The starting design was a 126-residue nanobody (VHH) with no reliably predicted position on its target, the addiction module toxin RelE from Pasteurellaceae. All structures and binding effects described here were computed, and none was measured.

Target (possibly a single domain of the protein): MYQVYSANKYIQEFIDKKVSDSDYQRLMDVLEFMPNTRPFWGVTRFKYIFLNGIFLLYEIDETNKLVVILGVKFNNERKTFNFTRTPTQIKTIQKWINS

Starting nanobody: QVQLQESGGGLVQAGGSLRLSCAASERARTLYAAGWFRQGPGKEREFAAAINNVGGSTYYADSVKGRFTISRDNDKNTVYLQMNSLKPDDTAVYYCAAGFSLDKDELLNPDSYDYWGQGTQVTVSS

The predicted pose of the binder on its target:
Amino acid sequence: MYQVYSANKYIQEFIDKKVSDSDYQRLMDVLEFMPNTRPFWGVTRFKYIFLNGIFLLYEIDETNKLVVILGVKFNNERKTFNFTRTPTQIKTIQKWINS
Amino acid sequence: QVQLQESGGGLVQAGGSLRLSCAASERARTLYAAGWFRQGPGKEREFAAAINNVGGSTYYADSVKGRFTISRDNDKNTVYLQMNSLKPDDTAVYYCAAGFSLDKDELLNPDSYDYWGQGTQVTVSS
């Protein structure tokens, strides 16, 4: 079972406020138990889930059994994911994933 | 929603023990850190203990080292504070907090925590 973390509070706030309990449970079932079964996002090392209009981007540290949610949005939003919006938290998590 | 609820407070004689619990909602499982803070009568809220959920490292205020133990049960999504050898000076409202800080110095700072419980009263009589 993987430990799942949100990269910053803005991701957690989206999940808390915009993601239903049933969708949350389905996302967490994948992230905690089967995160490595999902496709990569383009040529990046990041994986993604698309569920009920929610687009969720994450990364796996298989050695430490960690999953970090790097971005989440509604699919119809034009925002791109911003990996540097919370640089201290993201860099700290990336160190653990890459160490 | 992330919600934190403390329990286990009460009245205890000096030298006694209490175990505080902080039950976290399902959505708190993705947070990095949990901590306990306390506010005594006429005092500012102060750091007591913290645990880093990624590596499991624990941190304590000097005033509680050796007497208090913070721990976490990931299956129950609950953080505990075991308080032994209690002193009247430990009398306070104890608050559970959670957030995204992994750095030791940030874990001591209440401003680094994004979510807070309502508090539970601990009273230590002489």

Residues were numbered sequentially along each chain, without an antibody numbering scheme. Each step modified the template, meaning the best design up to that point, and was compared with it. All changes were in the nanobody.

Step 1 combined p.Phe100Tyr and p.Tyr115Phe in CDR3, where neither residue had assignable contacts. Predicted affinity was lower. Adding one ring hydroxyl and removing another left the binding mode unresolved, so no structural cause could be given.

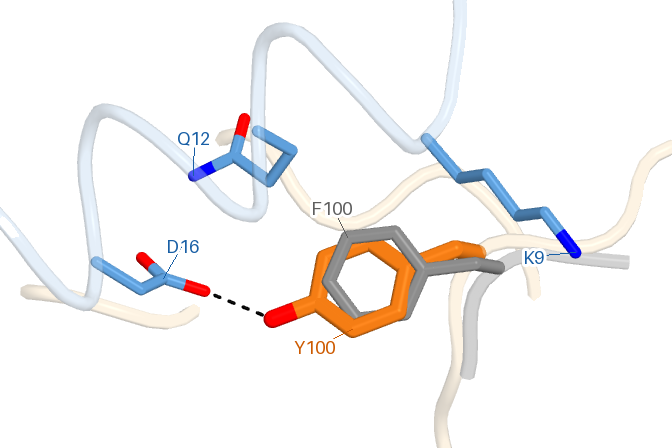
Close-up of p.Phe100Tyr with target Lys9, Gln12 and Asp16, the old binder overlaid on the new pose (old side chain gray, new side chain orange, target blue). Here and below, any dashes link polar atoms that lie close in one sampled model; the text goes by what most predictions agree on, which may be fewer bonds.

Step 2 introduced p.Thr30Ser in CDR1 with p.Phe100His and p.Asp114His in CDR3, again at positions without known partners. The set was predicted to be deleterious. The smaller side chain and the two imidazoles produced no dependable interface to interpret.

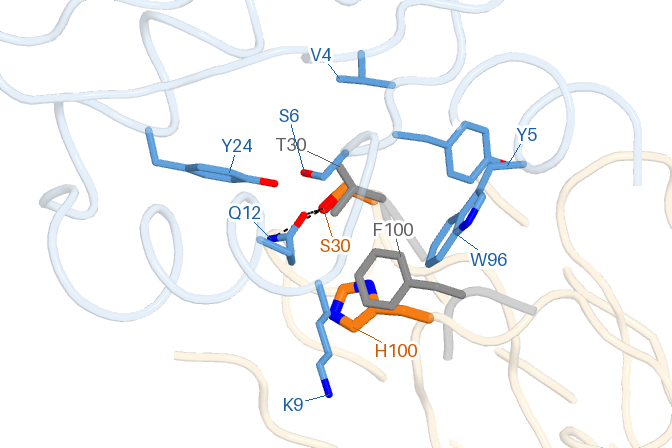
The p.Thr30Ser and p.Phe100His changes, with target residues including Tyr5, Ser6, Lys9 and Gln12.

In step 3, p.Thr30Val, p.Phe100Asp and p.Tyr115His altered the polarity of three residues whose contacts were still undefined. This variant ranked worse. Its placement also remained uncertain, and the starting design stayed the template.

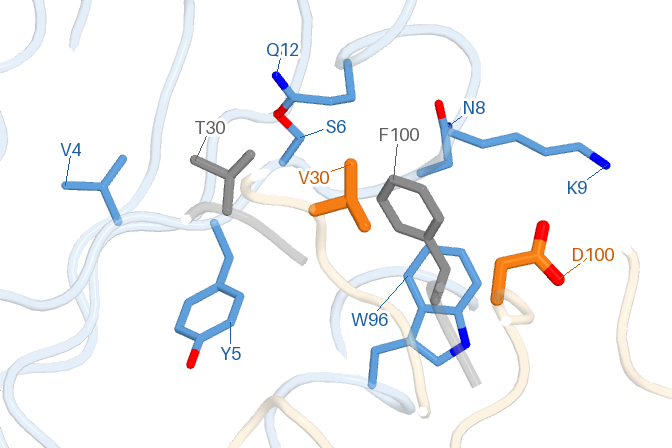
The p.Thr30Val and p.Phe100Asp changes, with target residues including Tyr5, Ser6, Asn8 and Gln12.

Step 4 paired p.Asn53Leu in CDR2 with p.Asp114Ser in CDR3, neither original residue having an established partner. Predicted affinity was higher, and the variant became the template. A binding mode now emerged, with Leu53 grazing target Tyr5 and Ser114 grazing target Lys9. Such light contacts did not explain the gain, although the changes may have helped by altering how the loops sat.

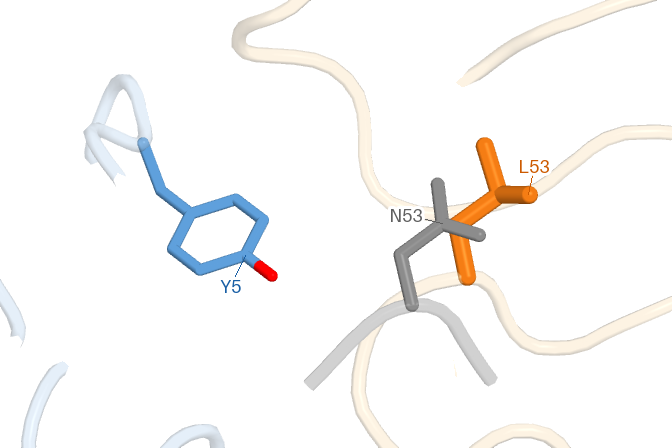
Position 53 in p.Asn53Leu, beside target Tyr5.

Step 5 comprised p.Leu31Met and p.Tyr32Ile in CDR1 and p.Ser101Pro and p.Leu102Gly in CDR3. Leu31 had rested against target Gln12. Tyr32 had packed against target Tyr5, Ser6 and Ile93, hydrogen bonding to Gln89 and the backbone of Ser6 and Ala7. Ser101 had no persistent partner, while Leu102 had lain on target Thr92 and Trp96. The combination was predicted to be beneficial and was carried forward. Met31 kept the Gln12 contact, Ile32 retained only the Tyr5 packing, and Pro101 and Gly102 brushed Trp96. Elsewhere, nanobody Asn52 gained hydrogen bonds to target Ser99 and the Trp96 backbone, and the nanobody Gln1 backbone bonded to target Asp16. Smaller side chains may have let the loops settle differently, but no single change could be credited.

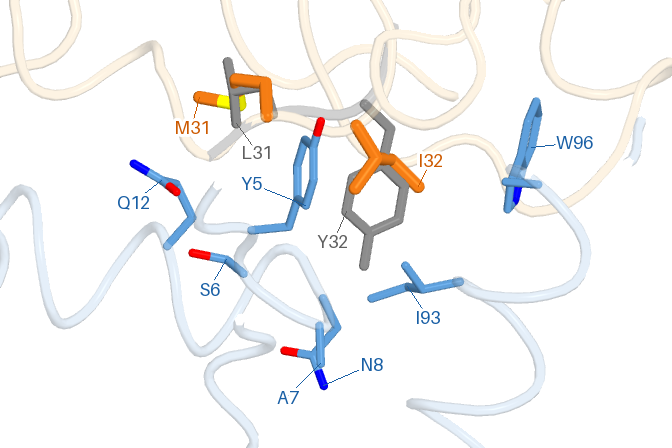
The p.Tyr32Ile and p.Leu31Met changes, with target residues including Tyr5, Gln12, Ile93 and Trp96.

Step 6 made only the reversion p.Met31Leu, at the residue lying against target Gln12. The resulting design was predicted to bind better and replaced the template. Leu31 packed against the same glutamine. Target Asp16 gained a hydrogen bond from nanobody Tyr115 but lost its contacts with nanobody Gln1 and Val2. Branched, less flexible leucine possibly fitted this site better, which suggested that the preceding gain had come from the other three changes.

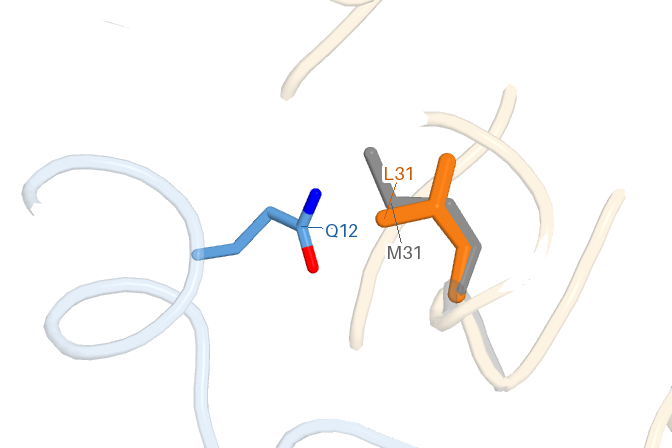
The p.Met31Leu change, next to target Gln12.

Step 7 joined p.Arg29Met in CDR1 to p.Asn52Tyr, p.Val54Tyr and p.Gly55Trp in CDR2. Arg29 had formed a salt bridge with target Glu32, and Asn52 had packed on target Trp96 while bonding to its backbone and to Ser99. Val54 had nestled among target Tyr5, Ile93, Trp96 and Ile97, with Gly55 just reaching the last two. Predicted affinity was far lower, and the variant was dropped. It could no longer be placed reliably. Three large rings may have overcrowded the hydrophobic patch, and methionine could not replace the salt bridge.

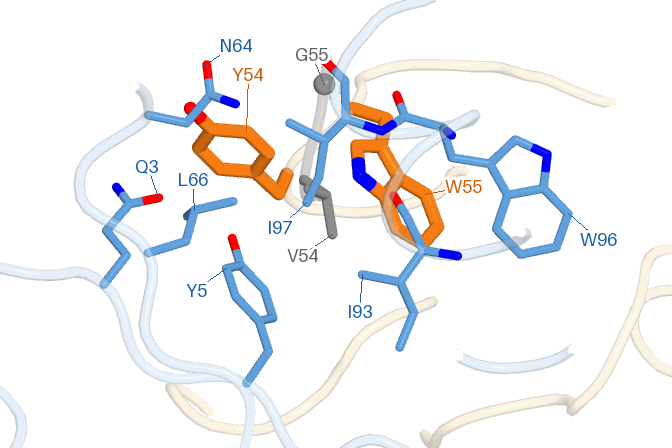
The p.Val54Tyr and p.Gly55Trp changes, with target residues including Tyr5, Ile93, Trp96 and Ile97.

Step 8 tested p.Leu53Val and p.Tyr115His. In the template, the Leu53 backbone hydrogen bonded to target Tyr5, and Tyr115 packed on target Gln12 and bonded to Asp16. The pair was expected to hurt substantially and was not kept. Both replacements only skimmed those partners. Histidine probably lacked tyrosine's reach, and β-branched valine may have shifted the CDR2 backbone.

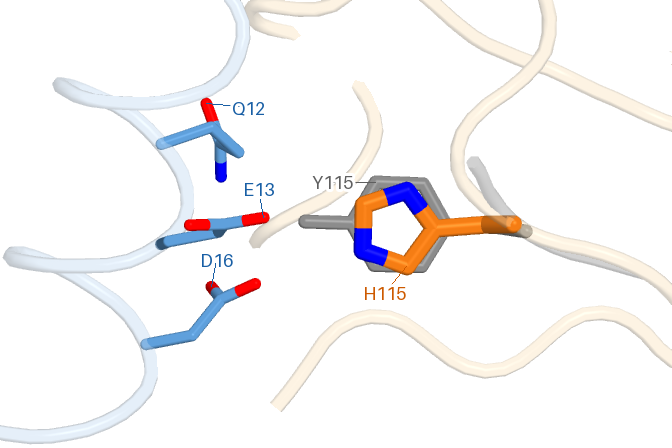
The p.Tyr115His change, with target Gln12, Glu13 and Asp16.

Step 9 applied p.Ser57Asn to a CDR2 residue bonded to the backbone of target Ser99, and p.Ser112Asp to a CDR3 residue with no lasting target contact. The effect was predicted to be roughly neutral, so the template stood. Asn57 kept the bond and added packing on Ser99, but nanobody Asn52 lost its own bond there, perhaps an even trade. Asp112 remained unengaged.

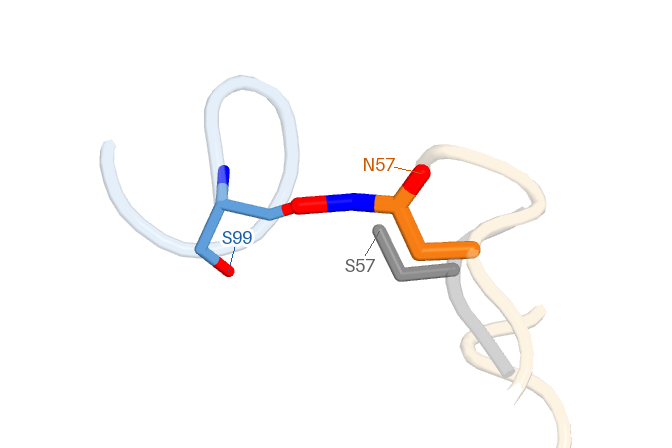
The p.Ser57Asn change, beside target Ser99.

Step 10 brought together p.Arg27Lys and p.Ile32Val in CDR1 with p.Phe100Tyr. Arg27 had hydrogen bonded to the backbone of target Ile15, Val19 and Ser20, formed a salt bridge with Asp21, packed on Tyr24 and bonded through its own backbone to Gln12. Ile32 had contacted target Tyr5 and Trp96, and Phe100 had covered target Ser6, Asn8, Lys9 and Gln12. The variant ranked worse and was set aside. Lys27 preserved much of the network, exchanging the Ser20 bond for one to the Asp16 backbone and adding packing on Ile15 and Asp16. Tyr100 added a bond to the Ser6 backbone, whereas the shorter Val32 lost Trp96. That lost packing, or the absence of arginine's broad guanidinium group, may have outweighed the additions.

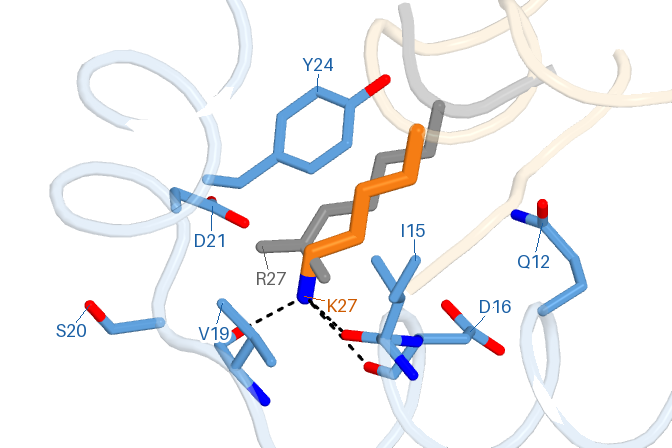
The p.Arg27Lys change, with target residues including Ile15, Val19, Ser20, Asp21 and Tyr24.

Step 11 combined p.Ser57Asn with p.Gly102Ile. Ser57 had bonded to the target Ser99 backbone, and Gly102 had only skirted target Thr92 and Trp96. These changes were expected to help and entered the template. Asn57 behaved as before, again with loss of the Asn52 bond to Ser99, and Ile102 packed on Thr92. New hydrogen bonds linked nanobody Asn52 and the Ile32 backbone to target Trp96, and nanobody Tyr59 to the Ser99 backbone. Since Asn57 had appeared in a neutral pair, hydrophobic packing at position 102 was the likelier contributor, though it was not tested alone.

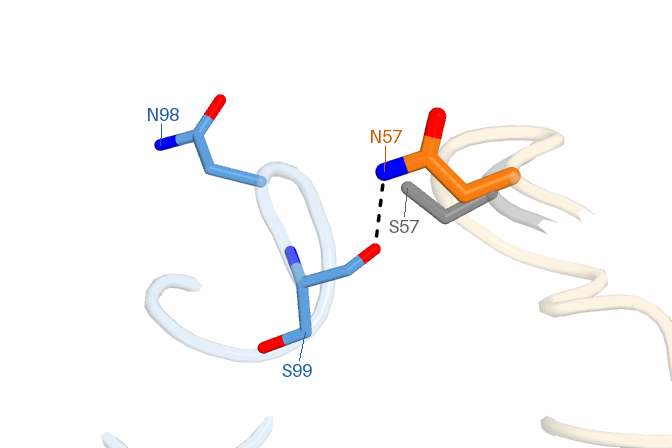
The p.Ser57Asn change, with target Asn98 and Ser99.

In step 12, p.Arg29Val replaced the salt-bridge partner of target Glu32, and p.Asn52Asp replaced the amide that packed on and bonded to target Trp96. The design was predicted to bind much worse and was discarded. No trustworthy binding mode remained. Valine cannot pair with glutamate, and aspartate cannot donate a side-chain hydrogen bond to a backbone carbonyl, so either loss could have been responsible.

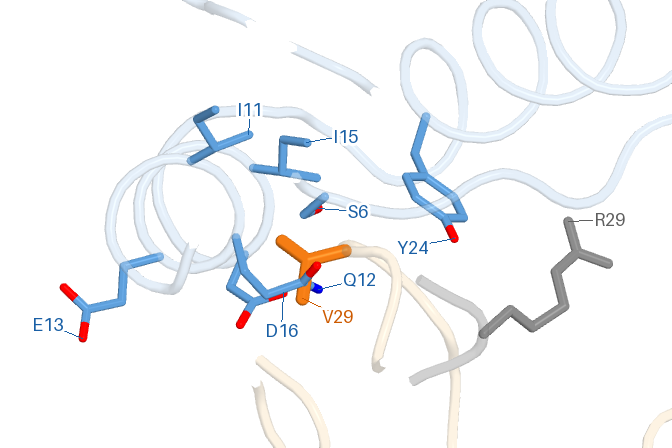
The p.Arg29Val variant overlaid on the earlier design's pose, with target residues including Gln12, Ile15, Asp16 and Tyr24.

Step 13 consisted of p.Glu26Met and p.Thr30His in CDR1 and p.Pro101Ala in CDR3. Glu26 and Pro101 had lightly touched target Tyr24 and Trp96, respectively. Thr30 had packed against target Val4, Tyr5 and Met28, bonded to Gln12 and paired backbone to backbone with Ser6. Predicted affinity was markedly lower, leaving the template unchanged. Met26 and Ala101 stayed peripheral, but His30 made only glancing contacts. Nanobody Arg27 and Ile32 also lost interactions, despite new contacts from Val2 and Ile102. The imidazole was probably too large for threonine's site against the target strand.

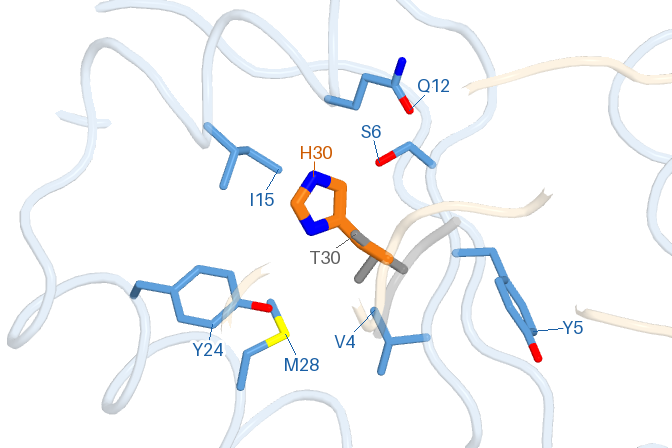
The p.Thr30His change, with target residues including Val4, Tyr5, Ser6, Gln12 and Met28.

Step 14 made p.Ile102Phe, p.Lys104Arg and p.Leu107Val, all in CDR3. Ile102 had packed on target Thr92 and Leu107 on target Trp96, while Lys104 had no stable partner. The trio ranked better and was adopted. Phe102 spanned Thr92 and Ile93, Val107 held the Trp96 contact, and Arg104 stayed free. Nanobody Pro101 now packed on Trp96 as well. Fuller hydrophobic coverage of this helix was a plausible reason, although the contributions were not separated.

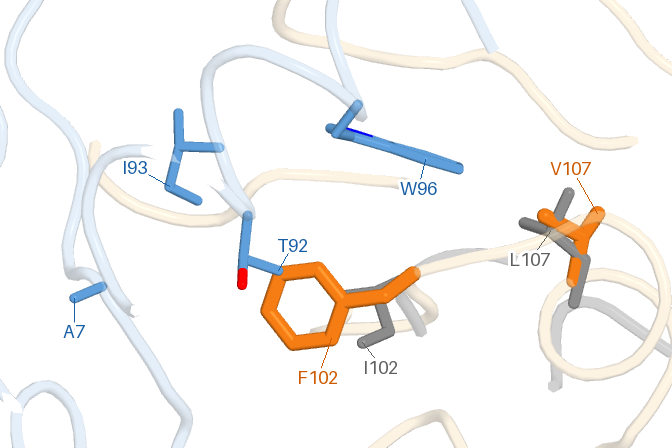
The p.Ile102Phe and p.Leu107Val changes, with target Ala7, Thr92, Ile93 and Trp96.

Step 15 introduced p.Thr30Tyr, p.Leu31Phe and p.Phe100Trp. Thr30 had lain along target Val4 to Ser6 and against Met28, Phe100 had covered target Ser6, Asn8 and Lys9, and all three residues had contacted Gln12. The set was predicted to be strongly deleterious and was rejected. The nanobody shifted, leaving Tyr30 in faint contact with Tyr24, Phe31 disengaged and Trp100 on Lys9 and Gln12 only. Nanobody Arg29 picked up target Val19, Asp21 and Tyr24, while Val2, Glu26 and Arg27 lost contacts. The surroundings of Gln12 apparently could not accommodate so much added bulk.

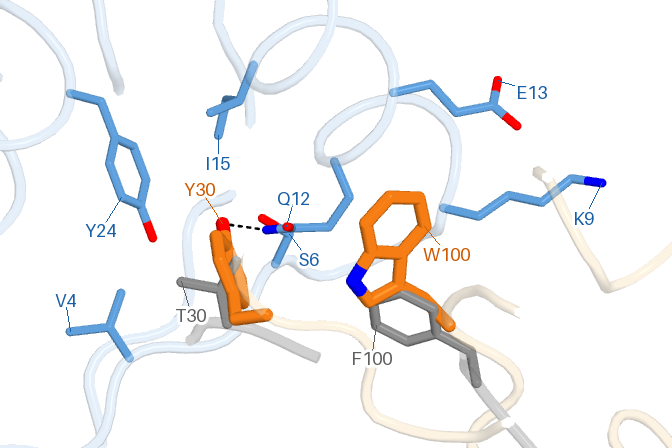
The p.Thr30Tyr and p.Phe100Trp changes, with target residues including Ser6, Lys9, Gln12 and Tyr24.

Step 16 paired p.Glu26Arg with p.Val54Ile. Glu26 had bonded through its backbone to target Tyr24, and Val54 had packed against target Tyr5, Trp96 and Ile97. Predicted affinity was lower, and neither change was retained. Arg26 packed on Tyr24 without the bond, and nanobody Arg27 lost its bond to the target Asp16 backbone. Ile54 additionally reached target Leu66, and nanobody Ala33 met Trp96. The extra packing may not have repaid the lost CDR1 hydrogen bonds.

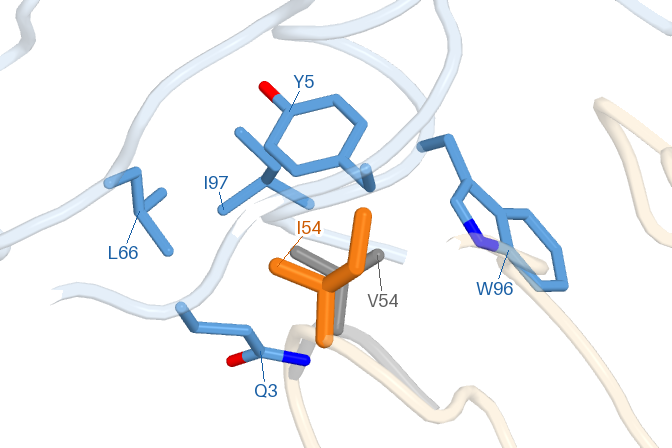
The p.Val54Ile change, with target residues including Tyr5, Leu66, Trp96 and Ile97.

The best design overall was that of step 14, which ranked far better than the start and had a confidently predicted interface. It carried p.Tyr32Ile, p.Asn53Leu, p.Ser57Asn, p.Ser101Pro, p.Leu102Phe, p.Lys104Arg, p.Leu107Val and p.Asp114Ser.

Final nanobody: QVQLQESGGGLVQAGGSLRLSCAASERARTLIAAGWFRQGPGKEREFAAAINLVGGNTYYADSVKGRFTISRDNDKNTVYLQMNSLKPDDTAVYYCAAGFPFDRDEVLNPDSYSYWGQGTQVTVSS

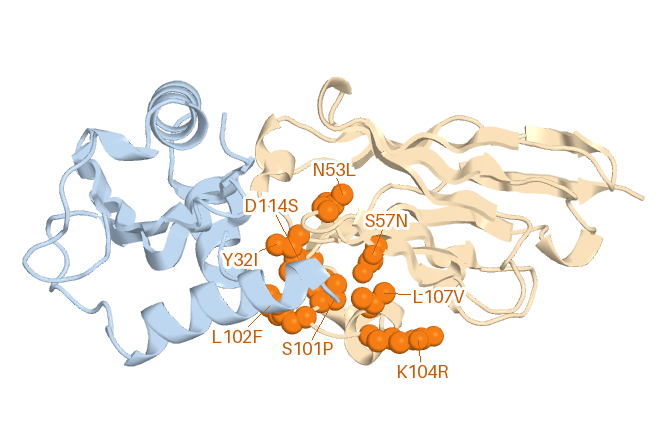
The whole final complex, with the target pale blue, the nanobody pale orange and side chains differing from the start as orange spheres.

Taken together, the predictions favored hydrophobic coverage of target Tyr5 and the helix bearing Thr92, Ile93, Trp96 and Ile97. The nanobody supplied this through compact Ile32, Val54, Pro101 and Val107 and aromatic Phe102. Its Leu53 backbone bonded to Tyr5, while Asn52, Asn57 and Tyr59 provided hydrogen bonds at Trp96 and Ser99. Around target Ser6 and Gln12, the preferred nanobody residues were a small, hydroxyl-bearing Thr30, Leu31 rather than methionine, and aromatic Phe100 and Tyr115. Positively charged Arg27 and Arg29 complemented target Asp21 and Glu32, with Arg27 also bonding to the nearby target backbone.

The predictions disfavored variants with bulky rings at nanobody positions 30, 31, 52, 54 or 55, an acid at 52, loss of the charge at 29, or replacement of Phe100 or Tyr115. Additional contacts were not favored when existing ones were lost alongside them. Apart from leucine at position 31, these preferences were inferred from grouped changes and modelled contacts.